# Side-chain swaps in a minibinder against YxaF

The target is YxaF, an uncharacterized HTH-type transcriptional regulator from Bacillus subtilis.

Target sequence: MTSRGDSREKILHTASRLFQLQGYHATGLNQIVKESGAPKGSLYHFFPNGKEELAIEAVTYTGKIVEHLIQQSMDESSDPVEAIQLFIKKTASQFDNTESIKGIPVGLLASETALISEPLRTVCMKVFKSWEAVFARKLMENGFAEEEANQLGTLINSMIEGGIMLSLTNKDKTPLLLIAEQIPVLVRKKG

Starting binder sequence: DFVDLTDDEEKKLNKAFDEVMEEYGNKPPTSWSQFDEMLDIFLKKYQKALGKKEPFTDEERADLRDAFLIAVDAWHILHNGFGLLKLN

Every structure and effect on binding here is a computed prediction, presumably a fair guess but never a measurement.

## Design 1: I70T+A71Q

Swapping I70T+A71Q into the starting binder makes predicted binding far weaker. In binder helix 3, I70 nestles among target Y61, K64, I65 and H68, whereas the smaller, more polar threonine reaches only I65. Binder position 71 just grazes target H68 with either side chain. Lost hydrophobic contact at 70 is the likelier cause, though the swaps are not tested apart. The start remains the working design.

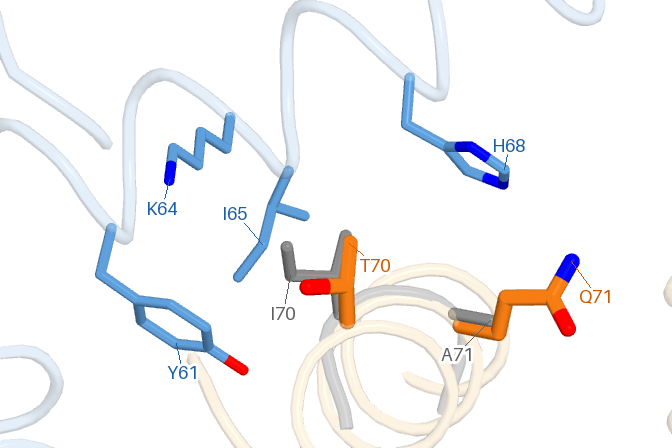
I70T+A71Q beside target Y61, K64, I65 and H68, with old side chains gray, new ones orange and target residues blue. Here and below, any dashes link polar atoms that lie close in one sampled model; the text counts only contacts that most of the models share.

## Design 2: F2Y

With F2Y, predicted binding is about the same. F2, in the binder's N-terminal loop, has no lasting contact with the target, while tyrosine rests against target H68 and hydrogen bonds to it. An exposed hydrogen bond competes with water, which may explain the lack of benefit. The swap is not kept.

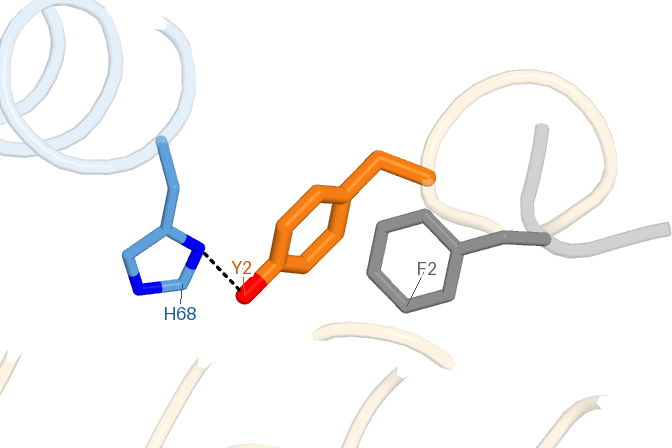
F2Y near target H68, with the old binder laid onto the new pose.

## Design 3: R65K+L78E

R65K+L78E, both in helix 3, gives weaker predicted binding. Binder K65 keeps the arginine's salt bridge to target E9 and adds one to D6. Binder E78 still lies against target K90 and now pairs with its charge, but it also approaches the negative target E76. That repulsion, together with a lost backbone hydrogen bond between binder I77 and target Q94, may outweigh the new bridges. Neither swap carries forward.

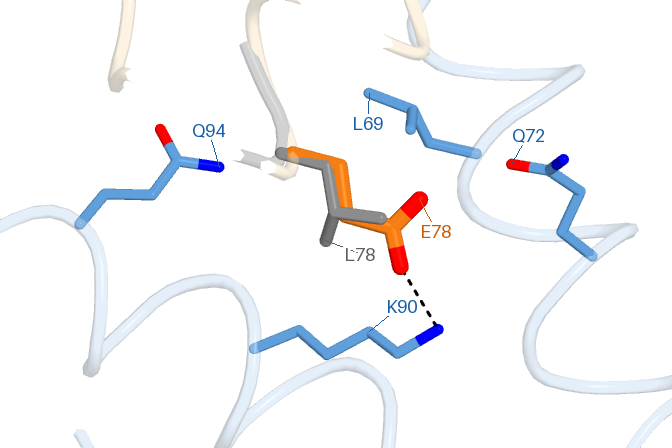
L78E among target L69, Q72, K90 and Q94.

## Design 4: D66E

D66E makes predicted binding slightly stronger. In binder helix 3, D66 sits close to the like charge of target E9. Glutamate, longer by one methylene, instead forms a salt bridge with target K64, as binder D1 now does too. The extra reach appears to exchange a repulsion for an attraction without altering the binder's charge. This becomes the working design.

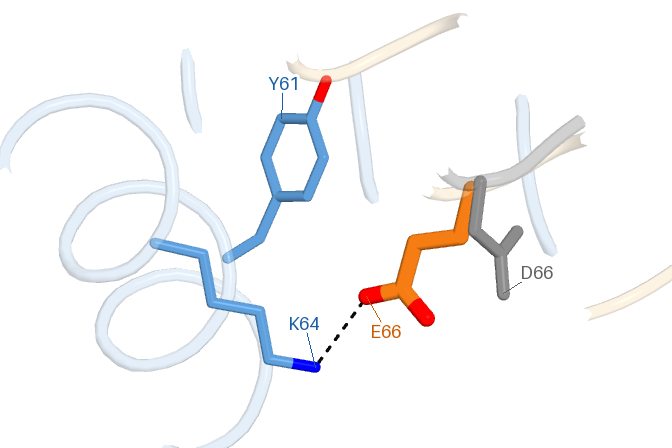
D66E with target Y61 and K64.

## Design 5: L13F+S33E

After L13F+S33E, predicted binding is essentially unchanged. Position 13, in binder helix 1, has no regular target partner before or after. In helix 2, binder E33 reaches target S3, which the serine did not. Elsewhere, binder D36 gains contacts with the target's N-terminus while binder D1 loses its bridge to target K64, so gains and losses may cancel. Both swaps are dropped.

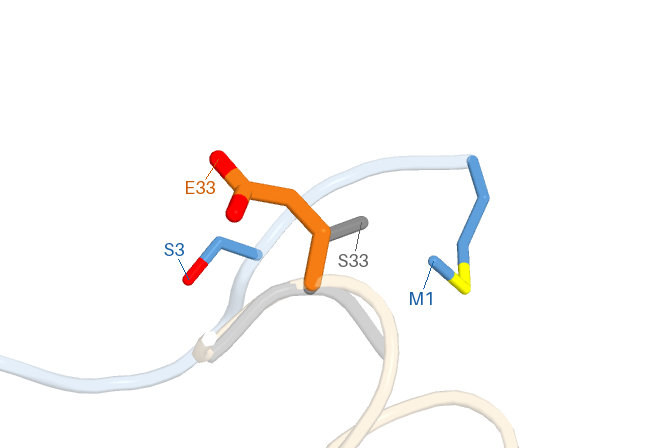
S33E next to target M1 and S3.

## Design 6: R65N+A74Y

R65N+A74Y leaves predicted binding far weaker. Binder N65 offers target E9 a hydrogen bond where arginine made a salt bridge. Further along helix 3, binder Y74 keeps the alanine's contacts with target H68 and L69 and adds a hydrogen bond to Q72. The missing charge could be costly, or the ring could crowd closely fitted helices; the pair cannot tell us which. The working design stands.

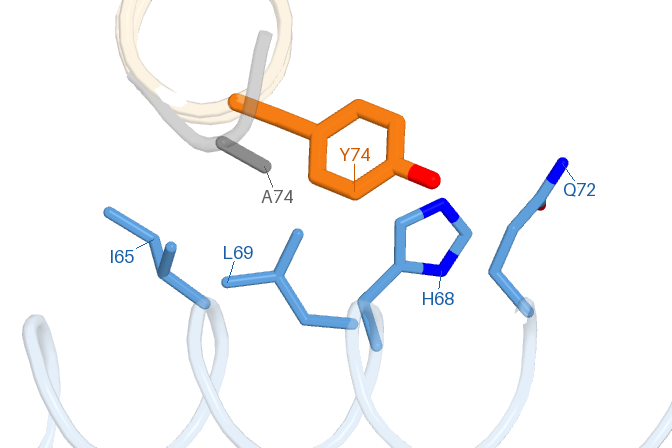
A74Y with target I65, H68, L69 and Q72.

## Design 7: D7K+L85P

With D7K+L85P, predicted binding is slightly stronger. Binder position 7, in helix 1, holds no consistent contact in either form, and loop position 85 only brushes target H13 and R17. Nearby, binder L87 gains contact with target H13, while binder L84 loses target Q20 and Y61. Proline may stiffen the loop, but the contacts do not clearly explain the gain. Both swaps join the working design.

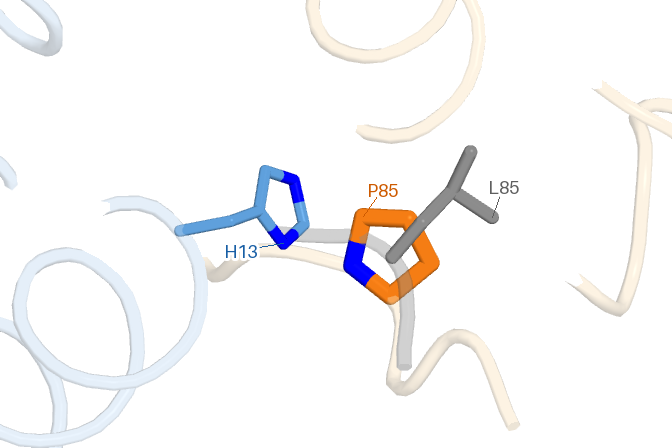
L85P near target H13.

## Design 8: F82S+L84F

The loop swaps F82S+L84F make predicted binding far weaker. Binder F82 fills a largely hydrophobic pocket lined by target T91, Q94, F95, I101, P105 and I164. Serine gives that up for hydrogen bonds to the backbone of target I101, K102 and G103. Binder F84 keeps the leucine's contacts and extends to target Q20, Y61, T62 and I65, apparently without making up for the vacated pocket. The pair is discarded.

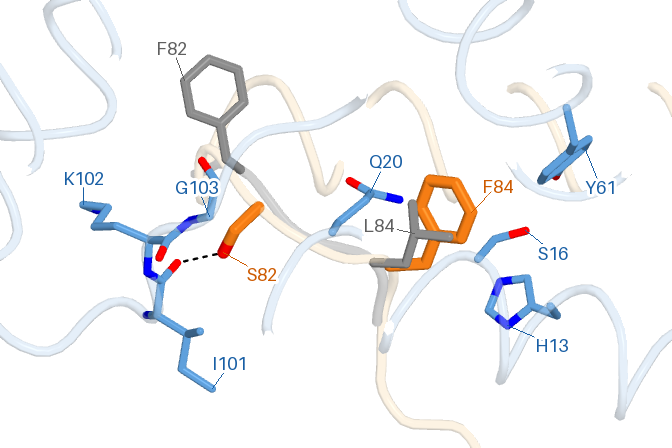
F82S+L84F with target H13, S16, Q20, Y61, I101, K102 and G103.

## Design 9: F82Q

F82Q alone gives far weaker predicted binding. Binder Q82 lies against target S100 and hydrogen bonds to the backbone of I101, abandoning the ring's deeper contacts. This swap isolates position 82, and it suggests that a polar side chain, even a fairly long one, cannot stand in for a buried hydrophobic ring. The working design keeps F82.

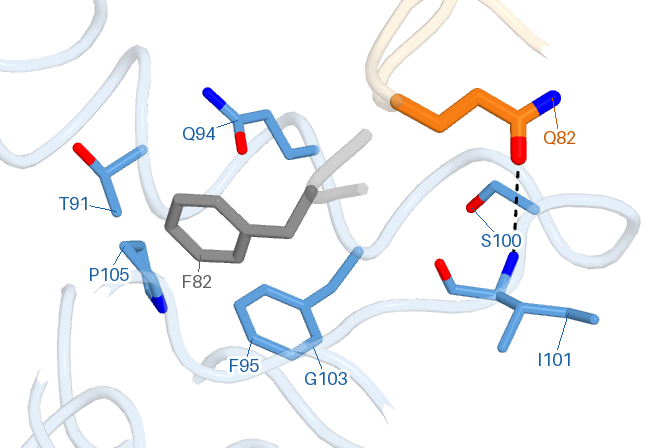
F82Q among target T91, Q94, F95, S100, I101, G103 and P105.

## Design 10: D36Y+L78Y

D36Y+L78Y leaves predicted binding about level. In helix 2, binder D36 has no settled partner, whereas Y36 lies along target R4 and G5 and hydrogen bonds to E9 and the backbone of D6. Binder Y78 meets target L69 and K90, just as leucine does. The target's N-terminus may be too mobile to reward new contacts, and binder F82 also loses touch with target F95. Neither swap is adopted.

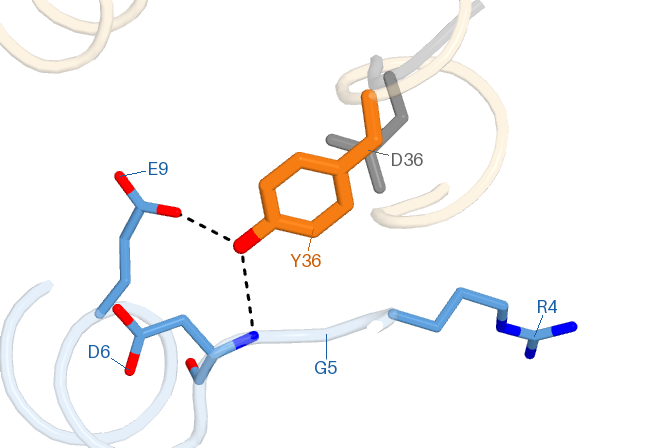
D36Y beside target R4, G5, D6 and E9.

## Design 11: A74V+F82S

For A74V+F82S, predicted binding is far weaker. Binder V74 touches target I65 in place of the alanine's partners, H68 and L69. Binder S82 again leaves the pocket, resting against target S100 and K102. Given F82Q, losing the ring could be explanation enough, so the valine's own effect stays unknown. The working design is unchanged.

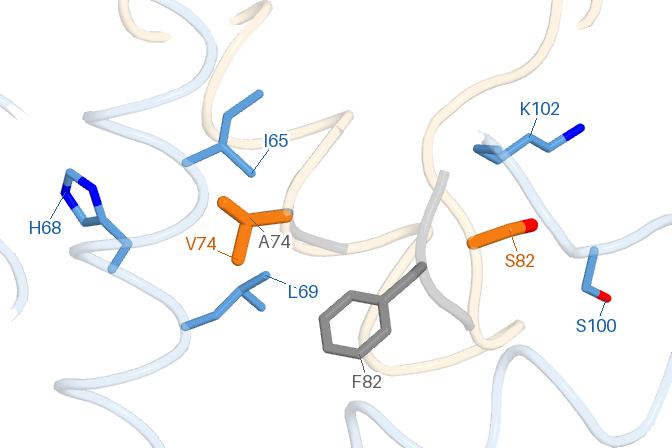
A74V+F82S with target I65, H68, L69, S100 and K102, the old binder laid onto the new pose.

## Design 12: E10R

E10R yields slightly stronger predicted binding. In helix 1, binder E10 holds a negative charge near target D75. Arginine forms a salt bridge with that aspartate and leans on target Q71. As with D66E, the likely benefit is that a pairing of opposite charges replaces a like-charge encounter. R10 enters the working design.

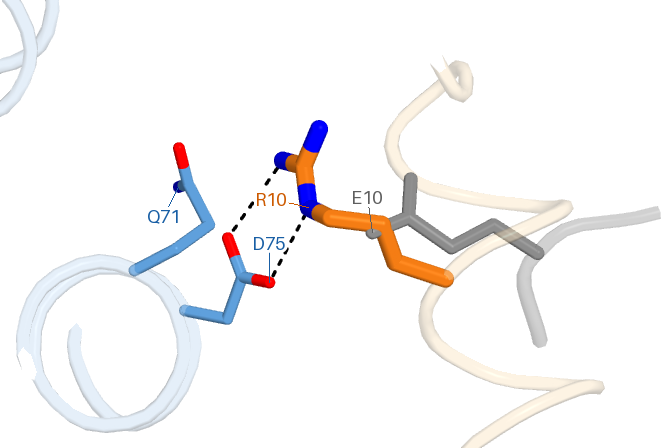
E10R with target Q71 and D75.

## Design 13: W32E+I70M

With W32E+I70M, predicted binding becomes far weaker. Binder W32, in helix 2, spreads its ring over target E9, K10 and H13, while glutamate offers only a salt bridge to K10. Binder M70 keeps target Y61, K64 and I65 but loses H68, and binder E66 no longer bridges to target K64. Both swaps give up surface contact, so either could contribute. They are set aside.

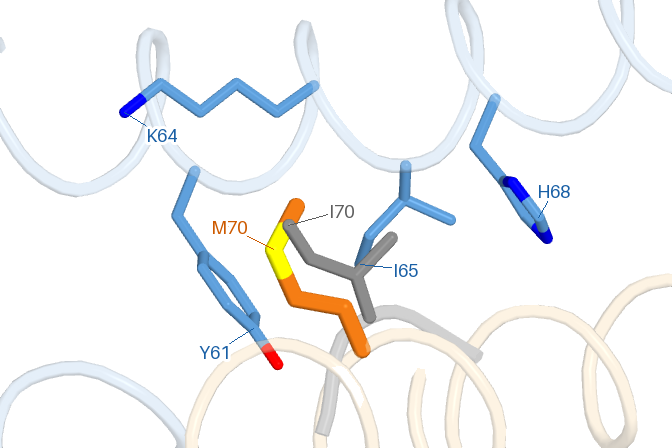
I70M among target Y61, K64, I65 and H68.

## Design 14: R10Q+D73I

R10Q+D73I results in far weaker predicted binding. Binder Q10 loses the arginine's hold on target Q71 and D75. In helix 3, binder I73 fits against target H13, Y61 and I65 but cannot make the aspartate's hydrogen bonds to H13 and Y61. Since gaining R10 helped only slightly, D73I probably accounts for more of the loss, perhaps by covering polar groups without partnering them. Both swaps are rejected.

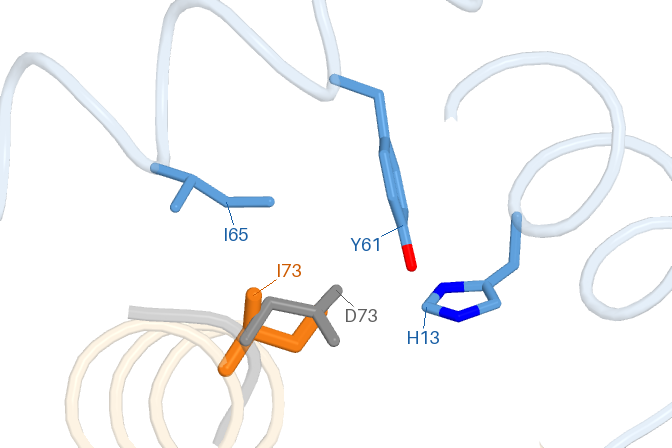
D73I beside target H13, Y61 and I65.

## Design 15: D1S+F2Y

D1S+F2Y makes predicted binding stronger. In the working design, neither D1 nor F2 engages the target reliably. Now binder S1 skims target E67, binder Y2 settles against target H68, Q71 and Q72, and binder V3 gains target E67 and Q71.

F2Y alone made little difference in design 2, so removing the aspartate may let the binder's tail lie down beside the acidic target E67. However, other swaps have accumulated since then and D1S is never tested alone, so the credit belongs to the pair. Both are carried forward.

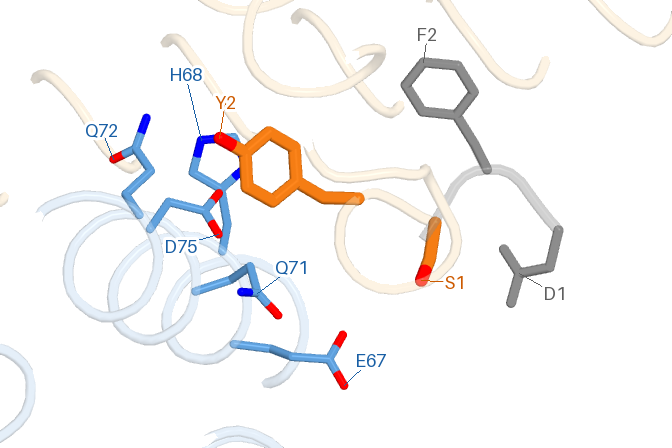
D1S+F2Y with target E67, H68, Q71, Q72 and D75, the old binder laid onto the new pose.

## Design 16: W32S

With W32S, predicted binding is weaker. Binder S32 hydrogen bonds to the backbone of target G5 but no longer covers E9, K10 and H13, and binder L69 also loses contact with target H13. This single swap suggests that the broad tryptophan ring matters in its own right, consistent with design 13. The working design retains W32.

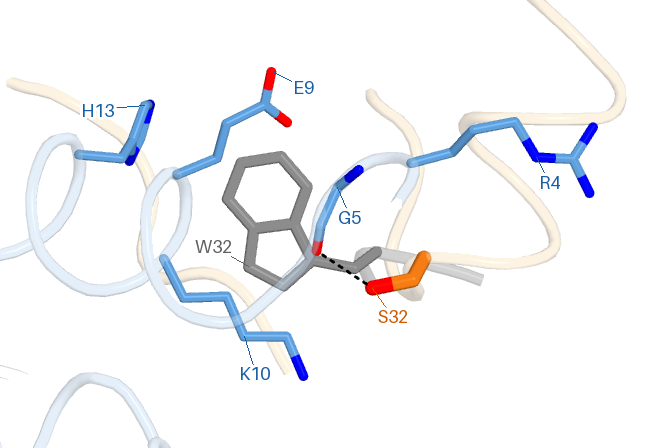
W32S near target R4, G5, E9, K10 and H13.

## Design 17: L84H

L84H leaves predicted binding much as it was. Binder H84 keeps the leucine's contacts with target H13, S16 and R17, adding hydrogen bonds to H13, S16 and the backbone of R17. In the same loop, binder F82 loses its contact with target T91 and its backbone hydrogen bond to target K102, which may offset the additions. The swap is not retained.

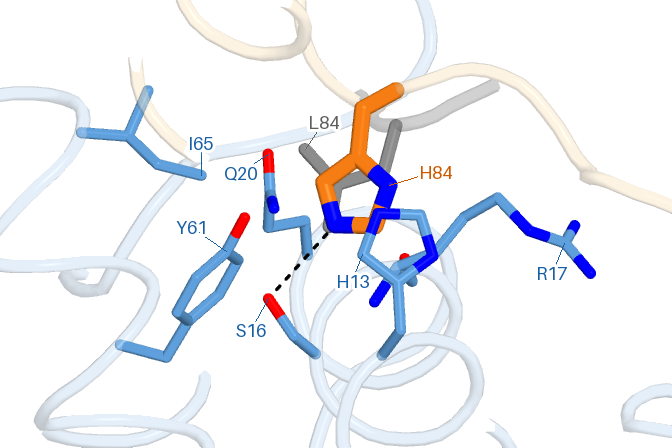
L84H with target H13, S16, R17, Q20, Y61 and I65.

## The final design

The best of the series is design 15, which carries D1S+F2Y+D7K+E10R+D66E+L85P. Its predicted binding is far stronger than that of the start, and its interface is modelled with confidence.

Final binder sequence: SYVDLTKDERKKLNKAFDEVMEEYGNKPPTSWSQFDEMLDIFLKKYQKALGKKEPFTDEERADLREAFLIAVDAWHILHNGFGLPKLN

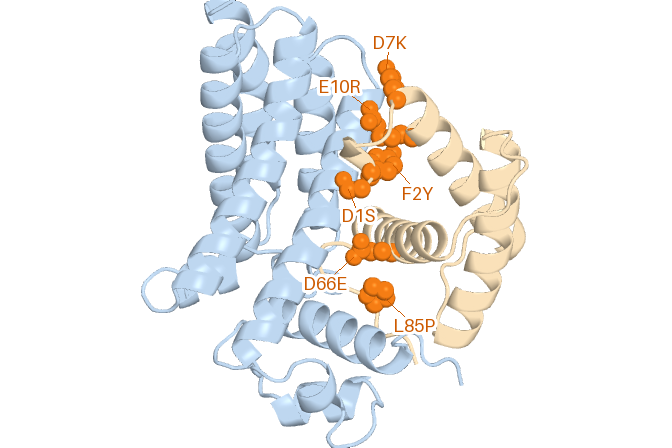
The whole final complex, with the target pale blue, the binder pale orange and side chains that differ from the start as orange spheres.

## What this target wants from a binder

The predictions favor aromatic anchors at binder positions 82 and 32: phenylalanine in the pocket around target F95, I101 and P105, and tryptophan across target E9, K10 and H13. Single swaps support both. Every design with a polar replacement at either has weaker predicted binding, even when it gains hydrogen bonds or a salt bridge.

Binder helix 3 carries the middle of the interface, with hydrophobic L69, I70, I77 and L78, a small A74, D73 hydrogen bonding to target H13 and Y61, and R65 pairing with target E9. The evidence here is less direct, because 69 and 77 are never varied and the others change only in pairs. It argues for avoiding a small polar residue at 70, a nonpolar one at 73, bulk at 74, an acid at 78 and loss of charge at 65.

Around the edges, the predictions modestly favor complementary charges, with binder E66 reaching target K64 and binder R10 facing target D75. They also favor binder S1 with Y2, whose ring lies along target H68, Q71 and Q72, and slightly favor binder K7 with P85 for unclear reasons. Binder position 84 accepts leucine or histidine, and extra contacts with the target's N-terminus bring no evident gain. Overall, the predictions favor tuning these edges while leaving the anchors intact.